The target was immunity protein 51 of a polymorphic toxin system.

Target sequence: MTLRELLCRRREWSEEDTIFVVEPWSGDSAAFLSNEATETTDPIIQSGKCYAYFLEGFIARDFLDDLGAPDDVGEAACERLIRYAIDDA

Starting binder sequence: SQQERFERLKAIIERTLAILEALRGESEGWAEDAREIIRFLIREASGFPYRQFTELVKLLLAFRANIN

Here is the predicted structure of the unmutated complex.
Amino acid sequence: MTLRELLCRRREWSEEDTIFVVEPWSGDSAAFLSNEATETTDPIIQSGKCYAYFLEGFIARDFLDDLGAPDDVGEAACERLIRYAIDDA
Amino acid sequence: SQQERFERLKAIIERTLAILEALRGESEGWAEDAREIIRFLIREASGFPYRQFTELVKLLLAFRANIN
């Protein structure tokens, strides 16, 4: 499942779900949602891929709602979310 | 400054988690209240640059993992 596909399903997420995404981050990057009670933001190795912590699901949903993004997330909204998550300044 | 606001929020988080721990199991709604408070604090942290945000989230998720 790609990050963009996952984001389109954001209404289905639980309030404690966490998003993990394979770097480099793009709308096409492999992503998954974890509701596991993890005590860390460390990367998760799964099926030979390194999934980096991205965002809490509810934070990503709030960000997209603030942008007015439709449920079917377009490329532009996805890129703005990724830029928010990358901004380390 | 942003650094001062970050340190203030971090101190609030640490104090809030200490209070939650001290109250553990003393009321029937403690676990759900703790989860709601953690979500609120994660939202407050989302106003900071990603590196600072993830530092705060790590503290909150570590506590959430030990609620049960």
């Amino acid at each position: 499942m790609t990050l963009r596909e996952l984001l389109c399903r954001r209404r289905e997420w639980s309030e404690e779900d966490t998003i993990f995404v394979v770097e480099p981050w793009s709308g096409d990057s492999a992503a998954f949602l974890s509701n596991e009670a993890t005590e860390t933001t460390d990367p998760i190795i799964q099926s030979g891929k390194c999934y980096a912590y991205f965002l809490e699901g509810f934070i990503a949903r709030d960000f997209l709602d603030d942008l007015g993004a439709p449920d079917d997330v377009g490329e532009a909204a996805c890129e703005r979310l990724i830029r928010y998550a990358i901004d380390d300044a | 400054s942003q650094q001062e606001r970050f340190e203030r929020l971090k101190a609030i988080i640490e104090r809030t988690l200490a209070i939650l721990e001290a109250l553990r199991g003393e009321s029937e709604g403690w676990a759900e209240d703790a989860r709601e408070i953690i979500r609120f604090l994660i939202r407050e942290a989302s106003g900071f640059p990603y590196r600072q945000f993830t530092e705060l989230v790590k503290l909150l998720l570590a506590f959430r993992a030990n609620i049960n």

None of these binders was made or assayed; all structures and effects on binding were predictions.

## Variant 1: positions 35 and 42

R35→K + I42→K was predicted to weaken binding. Binder R35 had formed a salt bridge with target E16, while I42 had rested against target E56, F58 and I59. The variant could not be placed reliably on the target. A charge beside hydrophobic F58 and I59 seemed the likelier problem, although neither mutation was tried alone.

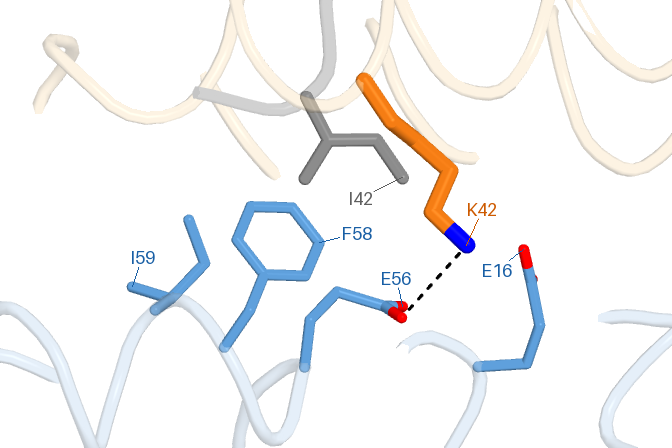
I42→K near target E56, F58 and I59, with the old side chain gray, the new one orange and target residues blue. Dashes in these pictures mark polar contacts in a single prediction; the discussion ignores those that don't recur across predictions.

## Variant 2: position 61

With L61→Q, predicted binding weakened. The leucine, in the binder's third helix, had lain against target E56, and the glutamine variant had no dependable bound structure. This suggested that the position needed nonpolar packing, even beside an acidic residue.

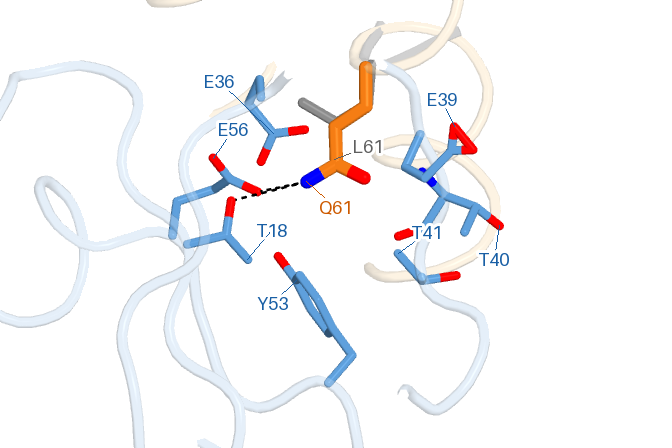
L61→Q with target E39, T40 and E56.

## Variant 3: positions 50 and 54

Y50→V + T54→I was expected to weaken binding. Binder Y50 had contacted target W25, F54, L55 and A85 and hydrogen-bonded to the backbone of target Y53 and F54; binder T54 had touched target Y53. The new binding mode was uncertain. Valine's short reach and lack of a side-chain donor offered an explanation, though T54→I may have contributed.

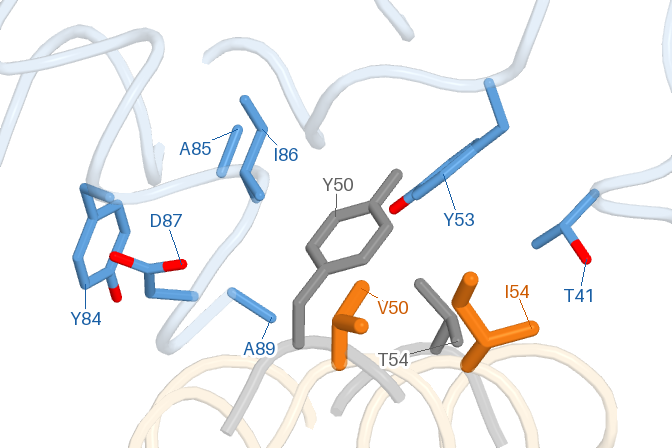
Y50→V + T54→I with target T41, Y53 and A85.

## Variant 4: positions 47 and 61

G47→K + L61→I was predicted to strengthen binding and became the working design. Binder residue 61 traded target E56 for the target loop residues T38, E39 and T40, while binder R35 stopped packing against target E16. Position 47, in the second helix, made no lasting contact before or after. Replacing glycine may have stabilized that helix, so the new loop contacts did not necessarily account for the gain.

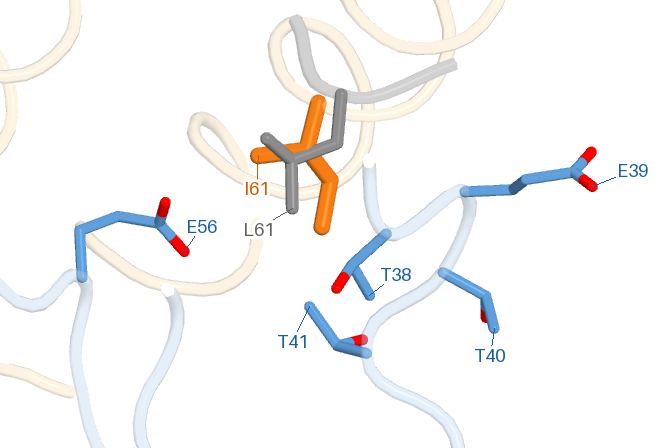
L61→I with target T38, E39, T40 and E56.

## Variant 5: position 64

R64→L sharply weakened predicted binding. The binder's arginine had leaned on target E16 and formed a salt bridge with target E56. No convincing complex emerged with leucine, probably because it offered neither charge nor hydrogen bonds to this acidic patch.

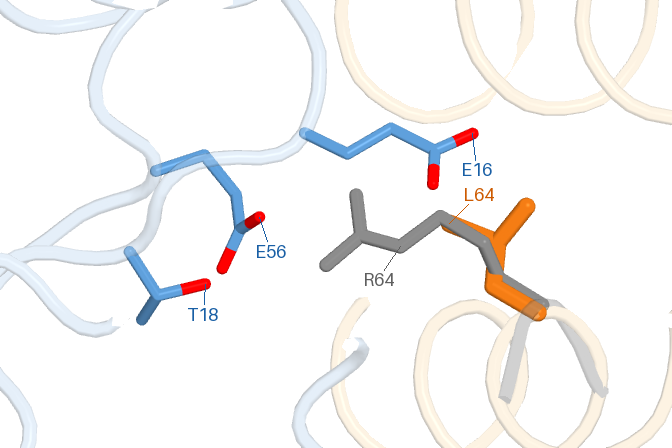
R64→L, overlaid on the earlier design's pose, with target E16, T18 and E56.

## Variant 6: positions 53 and 58

F53→W + K58→R was predicted to weaken binding greatly. In the third helix, binder F53 had met target L55, and binder K58 had met target T41. Both replacements were chemically similar but larger, so crowding was plausible. Without a trustworthy bound structure, the cause remained open.

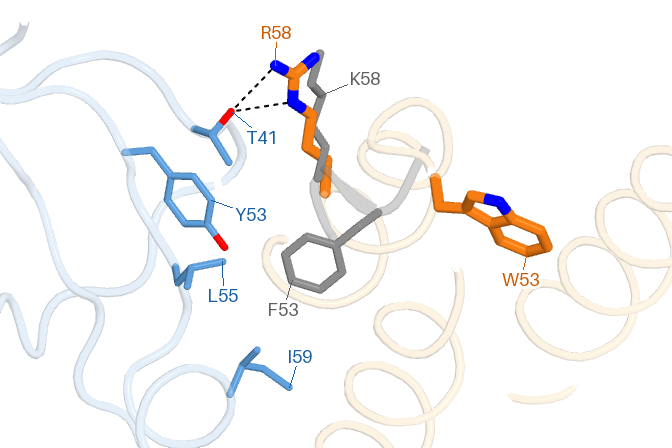
F53→W + K58→R with target T41, Y53 and L55.

## Variant 7: positions 49 and 57

For P49→Y + V57→H, computed binding weakened severely. Binder P49, in a loop, had only grazed target D87, as binder V57 had target Y53 and E56. Such faint contacts did not explain the loss, and the variant's placement was unresolved.

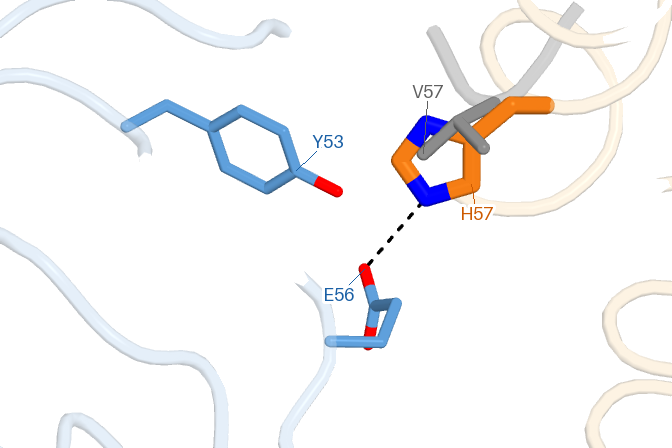
V57→H with target Y53 and E56.

## Variant 8: position 48

F48→L strengthened predicted binding and was carried forward. Neither side chain at this binder loop position engaged the target consistently, but binder V57 now packed against target Y53. The effect was presumably indirect, perhaps through a change in how the third helix sat.

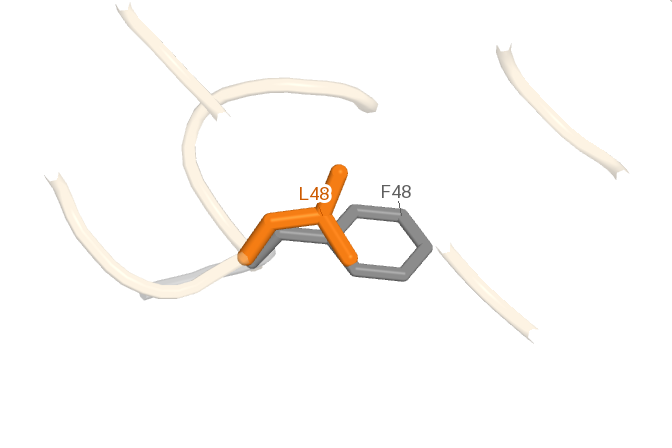
F48→L, with no target residue near enough to draw.

## Variant 9: position 49

P49→K was predicted to weaken binding. Both residues merely brushed target D88, so the added charge gained no salt bridge, and binder V57 lost its packing against target Y53. Proline's rigidity may have helped the loop position the following helix.

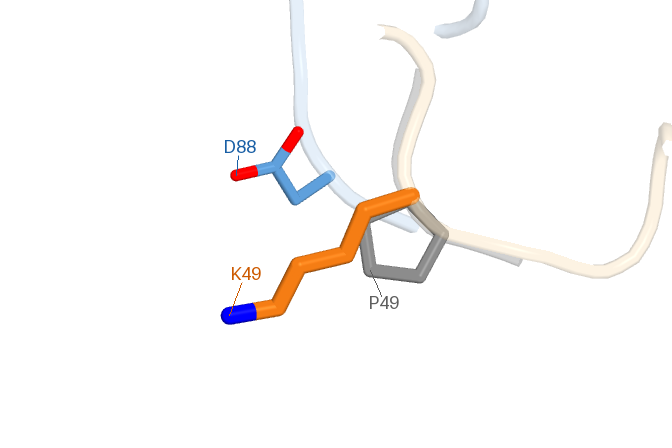
P49→K with target D88.

## Variant 10: positions 51 and 61

R51→N + I61→N was expected to weaken binding substantially. Binder R51 had been marginally in touch with target D88, whereas I61 had packed against target E39 and T40. No reliable arrangement was found. A polar amide at 61 echoed variant 2, although removing a positive charge near an acidic surface could also have mattered.

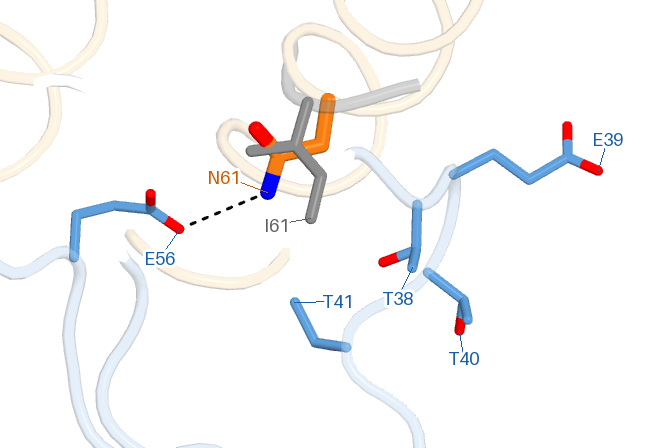
I61→N with target T38, E39 and T40.

## Variant 11: position 54

T54→V left predicted binding essentially unchanged and was not adopted. Valine kept the contact with target Y53 and added target T41, while binder V57 lost its packing against Y53. The threonine hydroxyl appeared dispensable here when the shape was preserved.

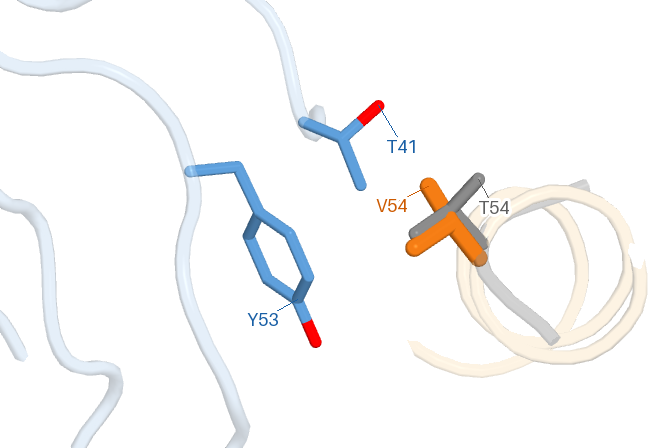
T54→V with target T41 and Y53.

## Variant 12: positions 46 and 61

Together, S46→R + I61→L weakened modelled binding. Binder R46 kept serine's contact with target I59 and hydrogen-bonded to the backbone of target Y84, also packing against that residue. Binder L61 retained target E39 but not T40. Elsewhere, gains included a salt bridge from binder K58 to target D42, while binder Y50 lost target L55. These mixed changes gave no clear explanation.

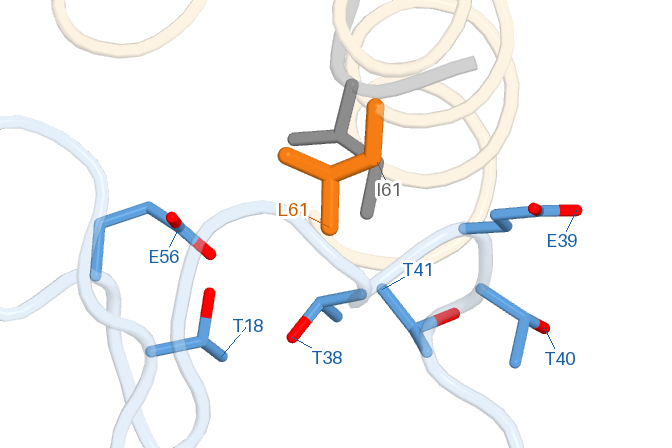
I61→L with target E39, T40 and E56.

## Variant 13: positions 50 and 62

Y50→R + A62→Y was predicted to strengthen binding, and both mutations entered the working design. Binder R50 gave up tyrosine's packing against target W25, L55 and A85 for contact with target Y53. It kept the hydrogen bonds to the target backbone at Y53 and F54 and added one at A85. Unlike valine, arginine could apparently reach these acceptors.

Binder Y62, like alanine, only skimmed target E39. Binder F53 gained target Y53 and A89, and binder T54 shifted from target Y53 to T41. The pairing left each mutation's share unknown.

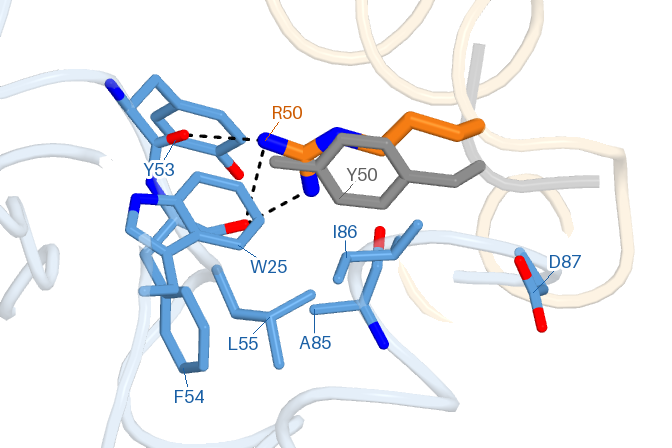
Y50→R with target W25, Y53, F54 and A85.

## Variant 14: position 61

On its own, I61→L strengthened predicted binding and was kept. Leucine again held target E39 without T40. Binder R50 moved its packing from target Y53 to W25, and binder T54 regained target Y53 while exchanging packing against target T41 for a backbone hydrogen bond. Binder S46 lost its hydrogen bond to target Y84.

Leucine perhaps let the helix settle better. The result hinted that G47→K had helped variant 4 and S46→R had hurt variant 12, although the backgrounds differed.

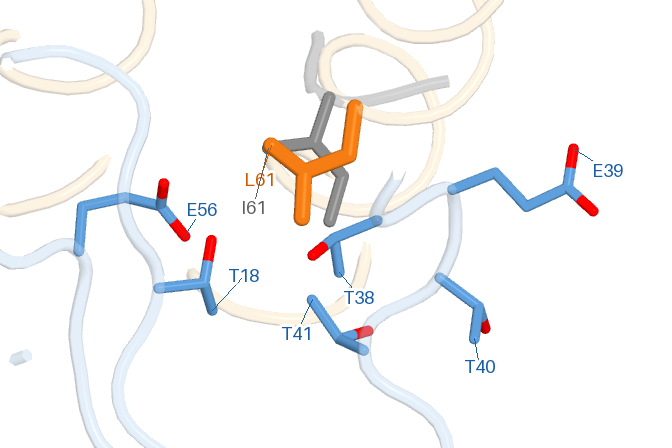
I61→L with target E39, T40 and T41.

## Variant 15: positions 46 and 65

S46→Q + A65→I was predicted to weaken binding markedly. Where serine had made only glancing contacts, binder Q46 met target I59 and hydrogen-bonded to target Y84. Binder I65 added target T38 to alanine's partners, A37 and E39. However, binder R50 lost its hold on target A89, and the salt bridge to target E16 passed from binder R39 to R35. The larger side chains may have gained local contacts by displacing more valuable ones.

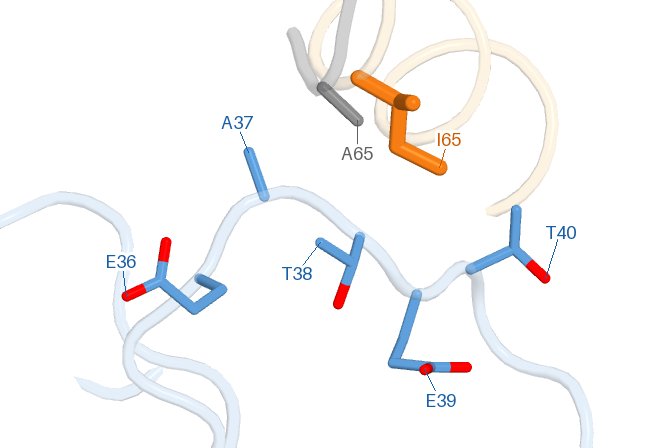
A65→I with target A37, T38 and E39.

## Variant 16: position 62

The reversion Y62→A weakened computed binding. By now the binder's tyrosine packed against target E39, which alanine scarcely reached. Binder R35 gained a salt bridge to target E16, but binder R50 and R64 lost hydrogen bonds to target A89 and T18, respectively, and binder A65 lost target A37. Tyrosine therefore seemed to help seat the whole helix.

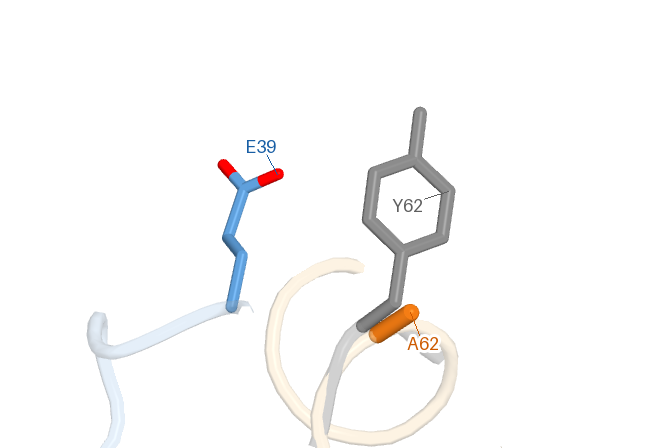
Y62→A with target E39.

## What the predictions favored

Variant 14 was the best design, with a confidently modelled interface and much stronger predicted binding than the start. Its net mutations were G47→K + F48→L + Y50→R + A62→Y.

Final binder sequence: SQQERFERLKAIIERTLAILEALRGESEGWAEDAREIIRFLIREASKLPRRQFTELVKLLLYFRANIN

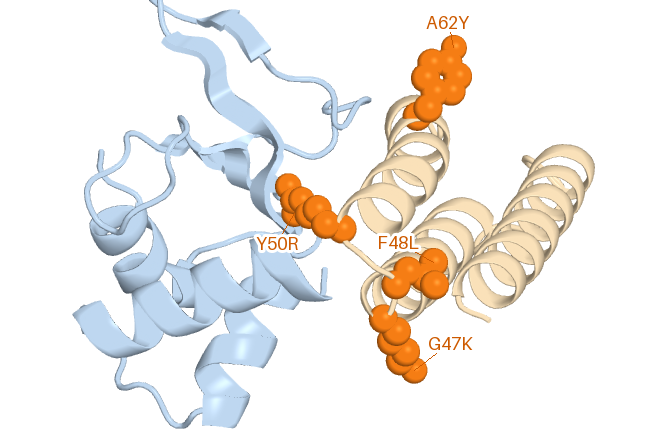
The final complex, with the target pale blue, the binder pale orange and side chains that differed from the start as orange spheres.

The predictions favored positive charges around a hydrophobic center. Binder R35, R39, R43, K58 and R64 formed salt bridges with target E36, E16, D62, D42 and E56, respectively, though only R64 was probed alone. Binder I42 covered target F58, and binder F53 and V57 together covered target Y53 and L55. Binder position 50 suited a long hydrogen-bond donor, with arginine reaching the target backbone at Y53, F54, A85 and A89.

Against the target loop around E39, the preferred binder residues were leucine at 61, tyrosine at 62 and, less certainly, a small alanine at 65. Near the binder's own loop, K47, L48 and P49 were favored despite little contact with the target.

The clearest things to avoid were a hydrophobic replacement for R64, a polar amide at 61, and the loss of P49 or Y62. Paired mutations also cautioned against a charge at binder position 42, a short side chain at 50, and extra bulk at 46, 53, 57 or 65.